# Designing an antibody against a charged, partly nonpolar face of Cas2

This site on the CRISPR-associated endoribonuclease Cas2 from Aeropyrum mixes two kinds of chemistry. Nonpolar side chains on its helices lie among arginines and acidic residues, next to a loop with exposed backbone. An antibody has to cover the greasy parts while compensating polar groups for the water they lose.

The target sequence: MALRVVVVYDISDDGVRLRVARTLESWGLYRIQRSAFVGRMQRARMRDLARLLEGMIDPGTDTVHIIPLPSHEWERTLVLGTPWGERRVASAALLQG

The starting antibody Fv: VH: QVQLQESGPGLVKPSETLSLTCTVSGGSMIGDRWSWVRQPPGKGLEWIGYIVVDGLTKYNPSLKSRLTISVDMSKSQFSLTLSSATAADTAVYYCAREKVRNGSSYLDYWGQGTLVTVSS VL: DIVMTQSPLSLPVTPGEPASISCRSSQSLLKKNGKTYLAWYLQKPGQSPQLLIYLASNRASGVPDRFSGSGSGTDFTLKISRVEAEDVGVYYCMQTAQTPYTFGQGTRLEIK

Every structure and binding outcome here comes from computational prediction, not measurement. Each variant is made from the incumbent, the best design so far. Antibody residues are marked VH or VL and numbered sequentially along each chain; unmarked residues belong to Cas2.

## 1. VH L56P and K58F

What happens when CDR-H2 takes VH L56P and K58F? The predicted effect is negative. The leucine lies against V16, R19 and M56, whereas proline reaches only M56. Phenylalanine touches V16 but cannot replace the lysine's salt bridge to D13. Either loss could matter.

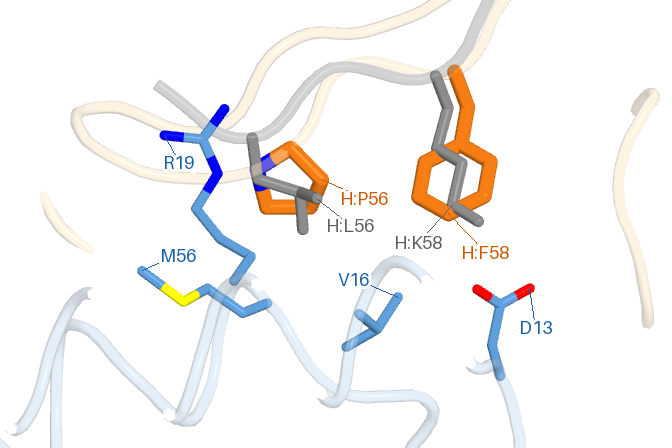
VH L56P and K58F beside D13, V16, R19 and M56, with old side chains gray, new ones orange and target residues blue. Each close-up shows one of several predicted models, with close polar atoms joined by dashes; some don't hold up in repeat predictions, and the text doesn't count them.

## 2. VH V100Y and R101M

How do VH V100Y and R101M fare in CDR-H3? They come out far behind in the prediction. The valine only grazes E54 and G55, and the arginine rests against R51 despite their shared charge. The variant has no reliably modelled binding position, so contacts cannot reveal the cause.

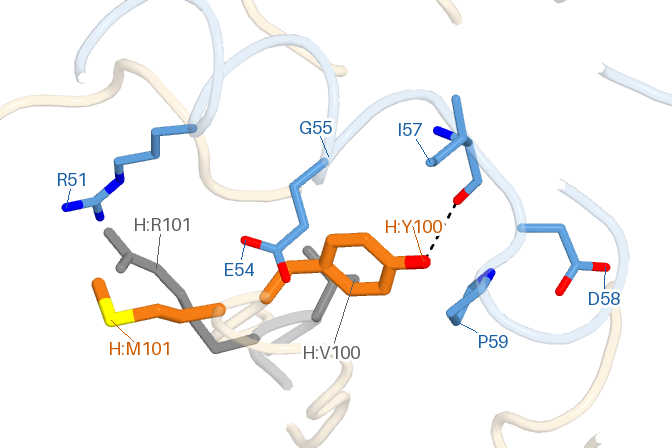
VH V100Y and R101M near target R51, E54 and G55.

## 3. VH L56V and K58R

What do VH L56V and K58R do? They are predicted to weaken binding greatly, and no dependable complex emerges. Both preserve chemical class, which suggests that the fit against V16 and M56, or the reach to D13, depends on side-chain shape.

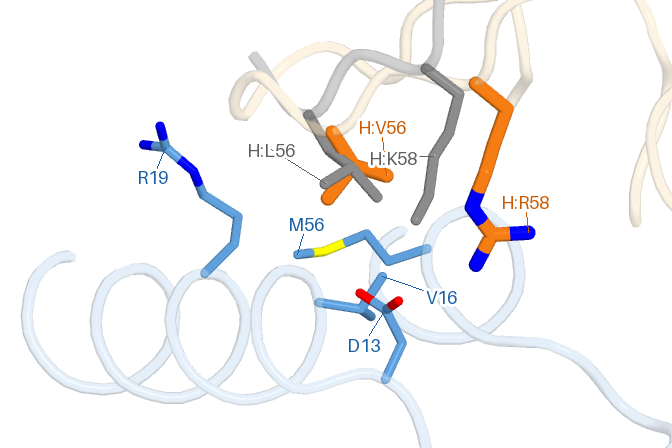
VH L56V and K58R with target D13, V16, R19 and M56.

## 4. VH D54L and G103Y, VL K32Y

What follows from VH D54L and G103Y with VL K32Y? The predicted effect is strongly negative. Leucine cannot make the aspartate's hydrogen bond to T23, and the tyrosines add rings where contact is faint. Lost bonding or crowding is plausible, but the variant's placement is too uncertain to tell.

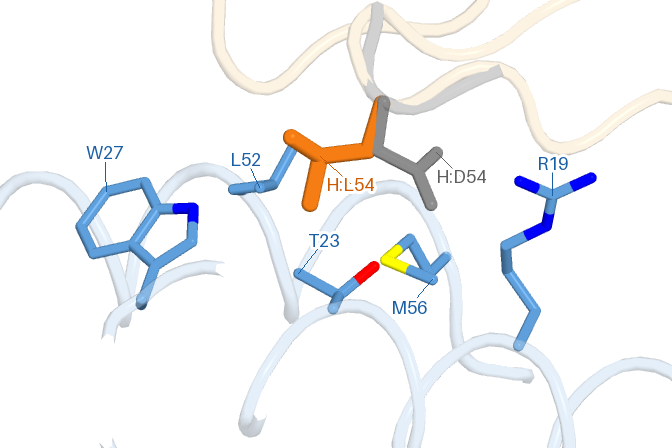
VH D54L, laid onto the incumbent's pose, near target R19, T23, L52 and M56.

## 5. VL K31R

Does VL K31R in CDR-L1 change anything? It is predicted to strengthen binding, and the variant becomes the incumbent. Both side chains form a salt bridge with D58 and touch G60, while VH L56 loses contact with R19. Arginine's broad charged group may pair better with aspartate, though the contacts do not explain the gain.

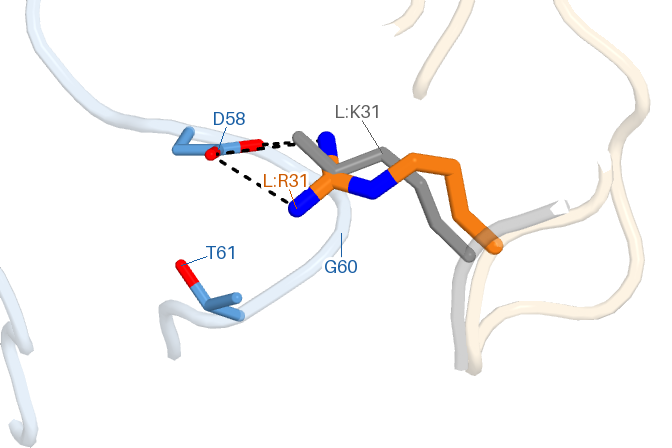
VL K31R beside target D58, G60 and T61.

## 6. VH V53I, G55R and N102Y

Where do VH V53I, G55R and N102Y lead? The prediction is about level, so the incumbent stays. Isoleucine closes on L52, which valine only brushes. Arginine spreads over T23, L52 and M56 and hydrogen-bonds to S26, while tyrosine keeps a backbone bond to E54. However, VH D54 loses interactions with R19, T23 and L52, possibly cancelling the gains.

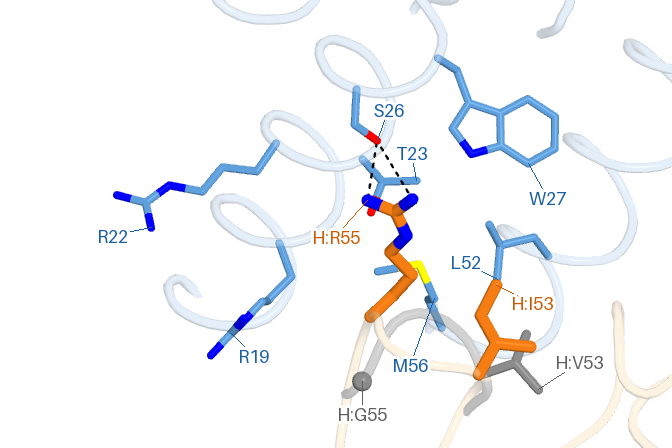
VH G55R and V53I near target T23, S26, L52 and M56.

## 7. VH I30L, G55R and N102Y

What if VH G55R and N102Y accompany VH I30L instead? Predicted binding hardly changes, and nothing is kept. In CDR-H1, leucine adds D48 to the isoleucine's L52 contact. Here the arginine merely skims R19, and the salt bridges from VH D32 to R51 and VH D54 to R19 disappear, perhaps offsetting the extra packing.

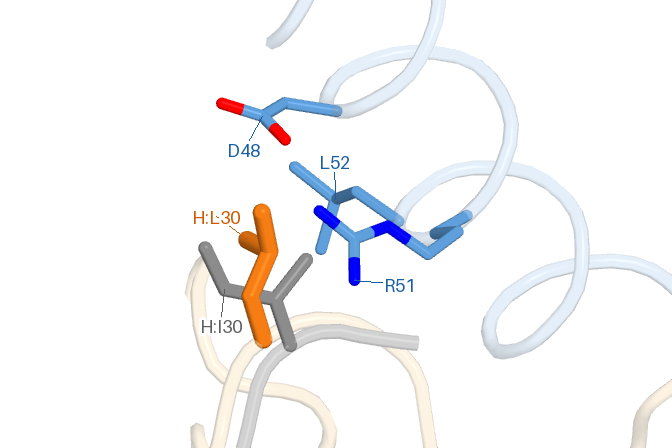
VH I30L beside target D48, R51 and L52.

## 8. VH I30V, D54H and R101Y

How does the design respond to VH I30V, D54H and R101Y? It is predicted to bind much more weakly. Valine and histidine both retain L52, but histidine gives up the aspartate's bonds to R19 and T23. Tyrosine loses the salt bridge that the incumbent's arginine makes with E54. Removing two charge pairs probably contributes.

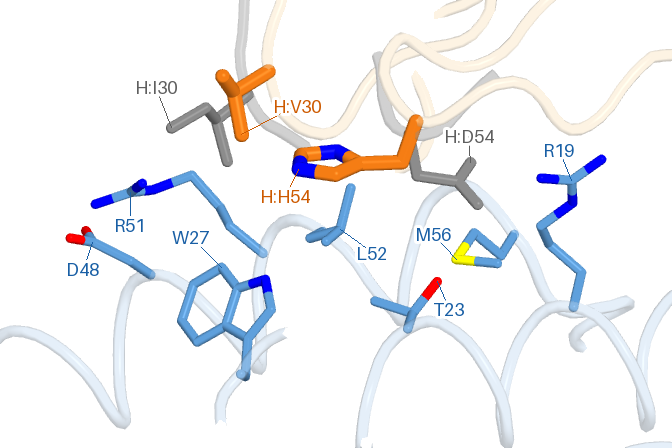
VH D54H and I30V near target R19, T23, L52 and M56.

## 9. VH G31L and R101S

What comes of VH G31L and R101S? The variant falls far behind in the prediction, with no trustworthy binding geometry. Glycine's backbone bonds to R51, where a leucine might intrude, and serine cannot reproduce the arginine's salt bridge to E54.

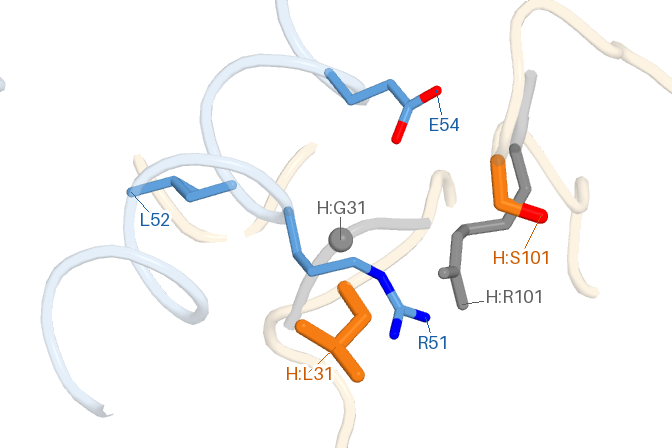
VH G31L and R101S with target R51, L52 and E54.

## 10. VH N102Y

What does VH N102Y do alone? Its predicted effect is neutral, leaving the incumbent in place. Both residues bond to E54 through the backbone, which may be why the side chain matters little.

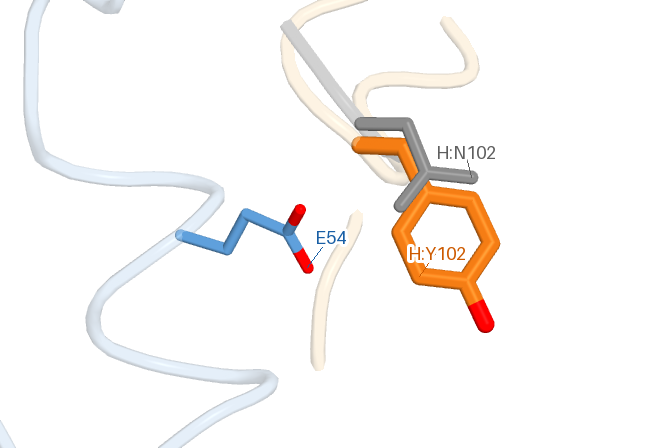
VH N102Y beside target E54.

## 11. VH I30L, V53I and N102Y

How do VH I30L, V53I and N102Y behave together? They come out ahead in the prediction, and all three are carried forward. Leucine extends contact from L52 to D48 and R51, adding a backbone bond to R51. The new isoleucine settles against L52, and tyrosine preserves the E54 bond. Fuller coverage of this helix is a likely reason, although no single mutation can take the credit.

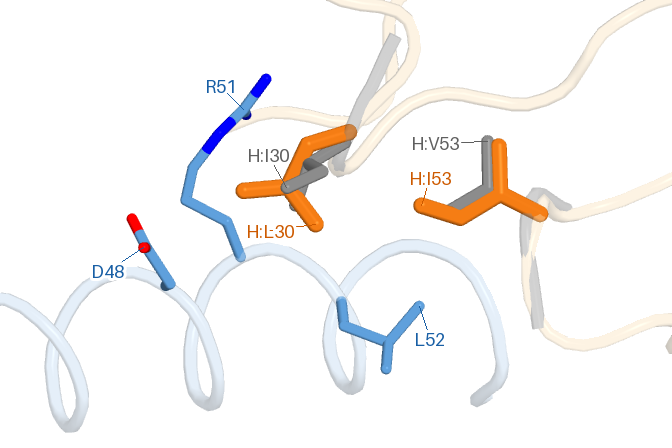
VH I30L and V53I with target D48, R51 and L52.

## 12. VH G55R

What does VH G55R do by itself? Predicted binding stays about the same, and the mutation is set aside. Where glycine only grazes R19, arginine covers T23, L52 and M56 and bonds to S26. Meanwhile VH D54 loses its bonds to R19, so one set of interactions seems to replace another.

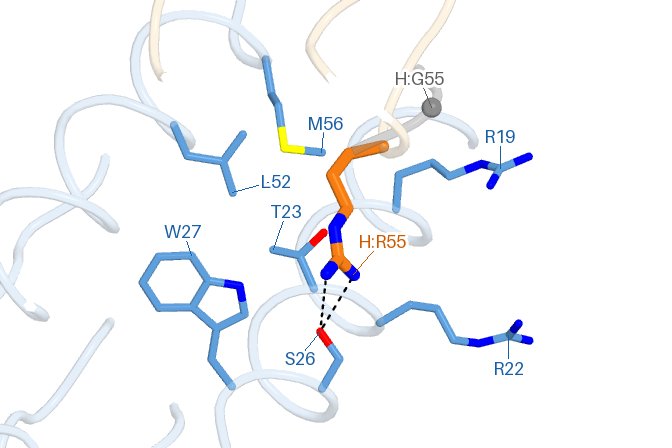
VH G55R among target R19, T23, S26, L52 and M56.

## 13. VH L30F and R101A, VL N33W

What is the effect of VH L30F and R101A with VL N33W? They are predicted to weaken binding sharply. Phenylalanine reaches W27 and tryptophan bonds to the backbone of D62, but alanine forfeits the E54 salt bridge. The bridges from VH D32 to R51 and VL R31 to D58 also vanish, apparently outweighing the new contacts.

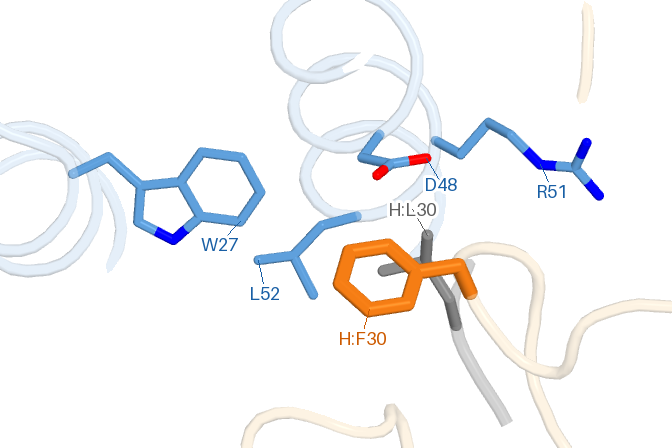
VH L30F near target W27, D48, R51 and L52.

## 14. VH G55R and E98L

What if VH G55R is paired with VH E98L? This variant is predicted to bind more tightly and becomes the incumbent. Arginine again gains T23, S26, L52 and M56 as VH D54 loses its R19 bonds, and VL N33 now bonds to the backbone of P59.

Since VH G55R alone is neutral, VH E98L makes the difference in this pairing. Neither glutamate nor leucine contacts Cas2 steadily, so the effect may be indirect, perhaps through the shape of CDR-H3.

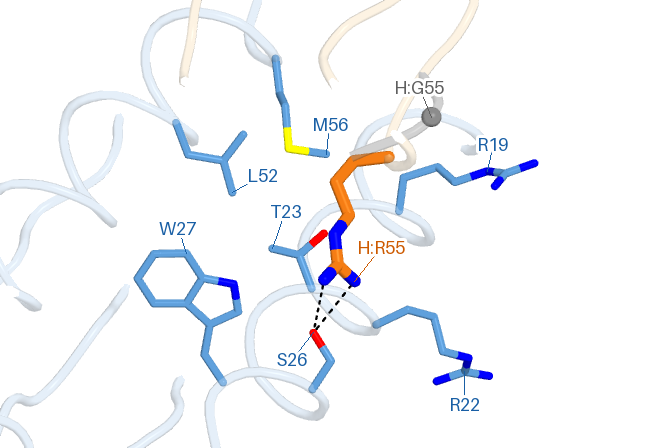
VH G55R beside target T23, S26, L52 and M56.

## 15. VH G31D, R55E and R101T

How do VH G31D, R55E and R101T fare? The predicted effect is heavily negative, and the complex cannot be modelled with confidence. The variant removes the arginines that bond to S26 and E54 and adds two acids, which may suit a site bearing D48, E54 and D58 poorly.

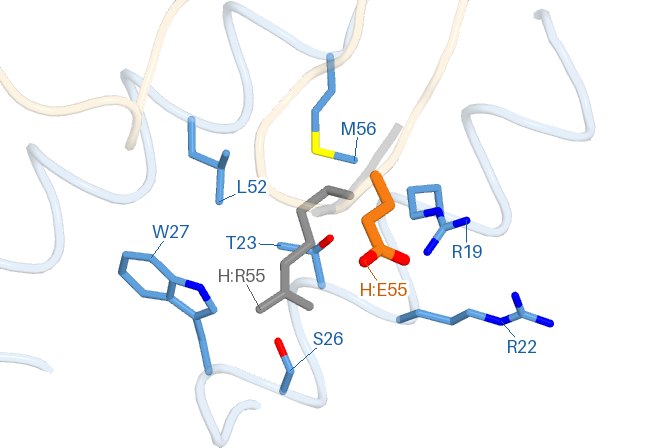
VH R55E near target R19, R22, T23 and S26.

## 16. VH D32V, R101L and G103Q

What happens with VH D32V, R101L and G103Q? The design is predicted to bind far more weakly. Glutamine meets P59 more fully than glycine does, but valine and leucine surrender the salt bridges to R51 and E54. Two backbone bonds to R51 also go, probably leaving this charged patch short of partners.

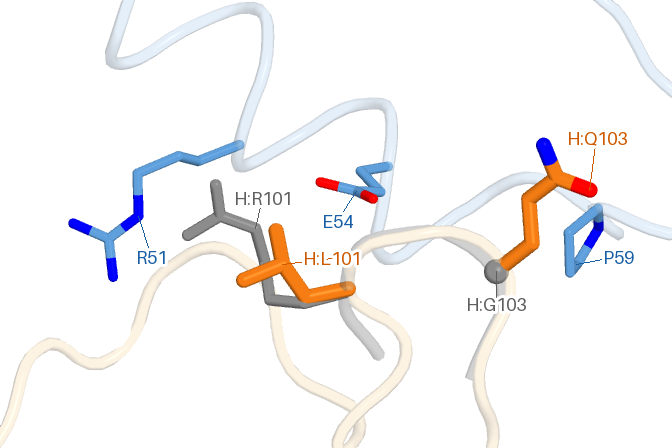
VH R101L and G103Q with target R51, E54 and P59.

## 17. VH G31D, V100I and Y102R

Where do VH G31D, V100I and Y102R leave the design? It comes out far behind in the prediction. Aspartate gains a salt bridge to R51, but VH D32 loses its own, and the backbone bonds from VH G31 and V100 to R51 are gone. The new arginine retains the E54 backbone bond. One new charge pair seems a poor substitute for the network around R51.

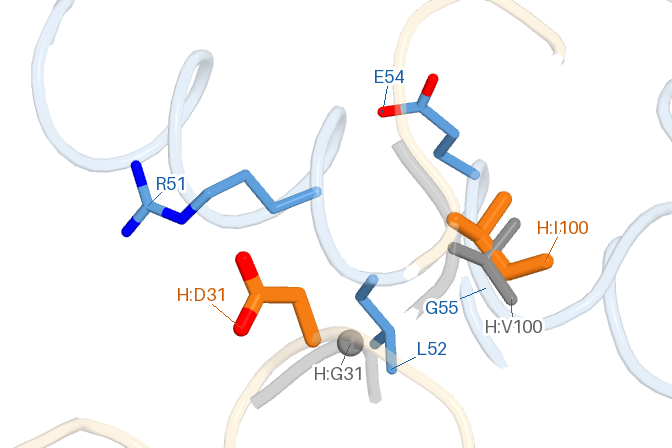
VH V100I and G31D near target R51, L52, E54 and G55.

## 18. VH S104A

Does VH S104A in CDR-H3 matter? The prediction is essentially unchanged, and the incumbent stands. Neither side chain has a lasting contact with Cas2. VH G31 loses its backbone bond to R51, which suggests that this bond alone is dispensable.

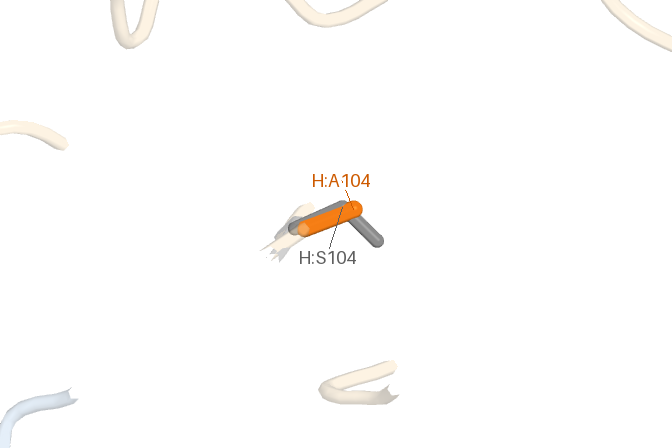
VH S104A, with no target residue close enough to draw.

## What this site asks of a binder

The best design carries VH I30L, V53I, G55R, E98L and N102Y with VL K31R, and is predicted to bind much more tightly than the start.

Its sequence: VH: QVQLQESGPGLVKPSETLSLTCTVSGGSMLGDRWSWVRQPPGKGLEWIGYIVIDRLTKYNPSLKSRLTISVDMSKSQFSLTLSSATAADTAVYYCARLKVRYGSSYLDYWGQGTLVTVSS VL: DIVMTQSPLSLPVTPGEPASISCRSSQSLLRKNGKTYLAWYLQKPGQSPQLLIYLASNRASGVPDRFSGSGSGTDFTLKISRVEAEDVGVYYCMQTAQTPYTFGQGTRLEIK

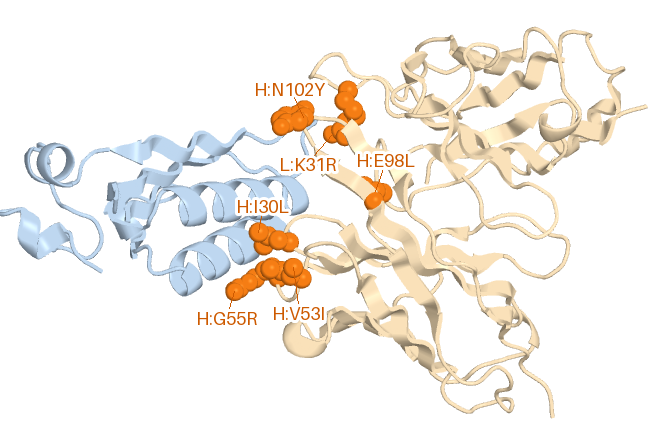
The final complex, with Cas2 pale blue, the antibody pale orange and side chains that differ from the start as orange spheres.

The predictions favor aliphatic side chains over the helices: VH L30 and I53 on target L52, VH V52 on target M56, and VH L56 on target V16 and M56. VH R55 adds a long side chain whose polar tip reaches S26, though it comes out ahead only alongside VH L98.

Around that packing, they favor complementary charges: VH K58 with D13, VH D32 with R51, VH R101 with E54, and arginine over lysine at VL 31 with D58. VH R33 and VL N33 supply hydrogen bonds to the target's backbone.

They disfavor trading these charge pairs for nonpolar contact, or disrupting several bonds to R51 together. Every variant that replaces VH R101, G31 or D54, or the VH L56 and K58 pair, falls behind, although none isolates a single position. The safest reading of the predictions is to keep those residues and extend the packing in small steps around them.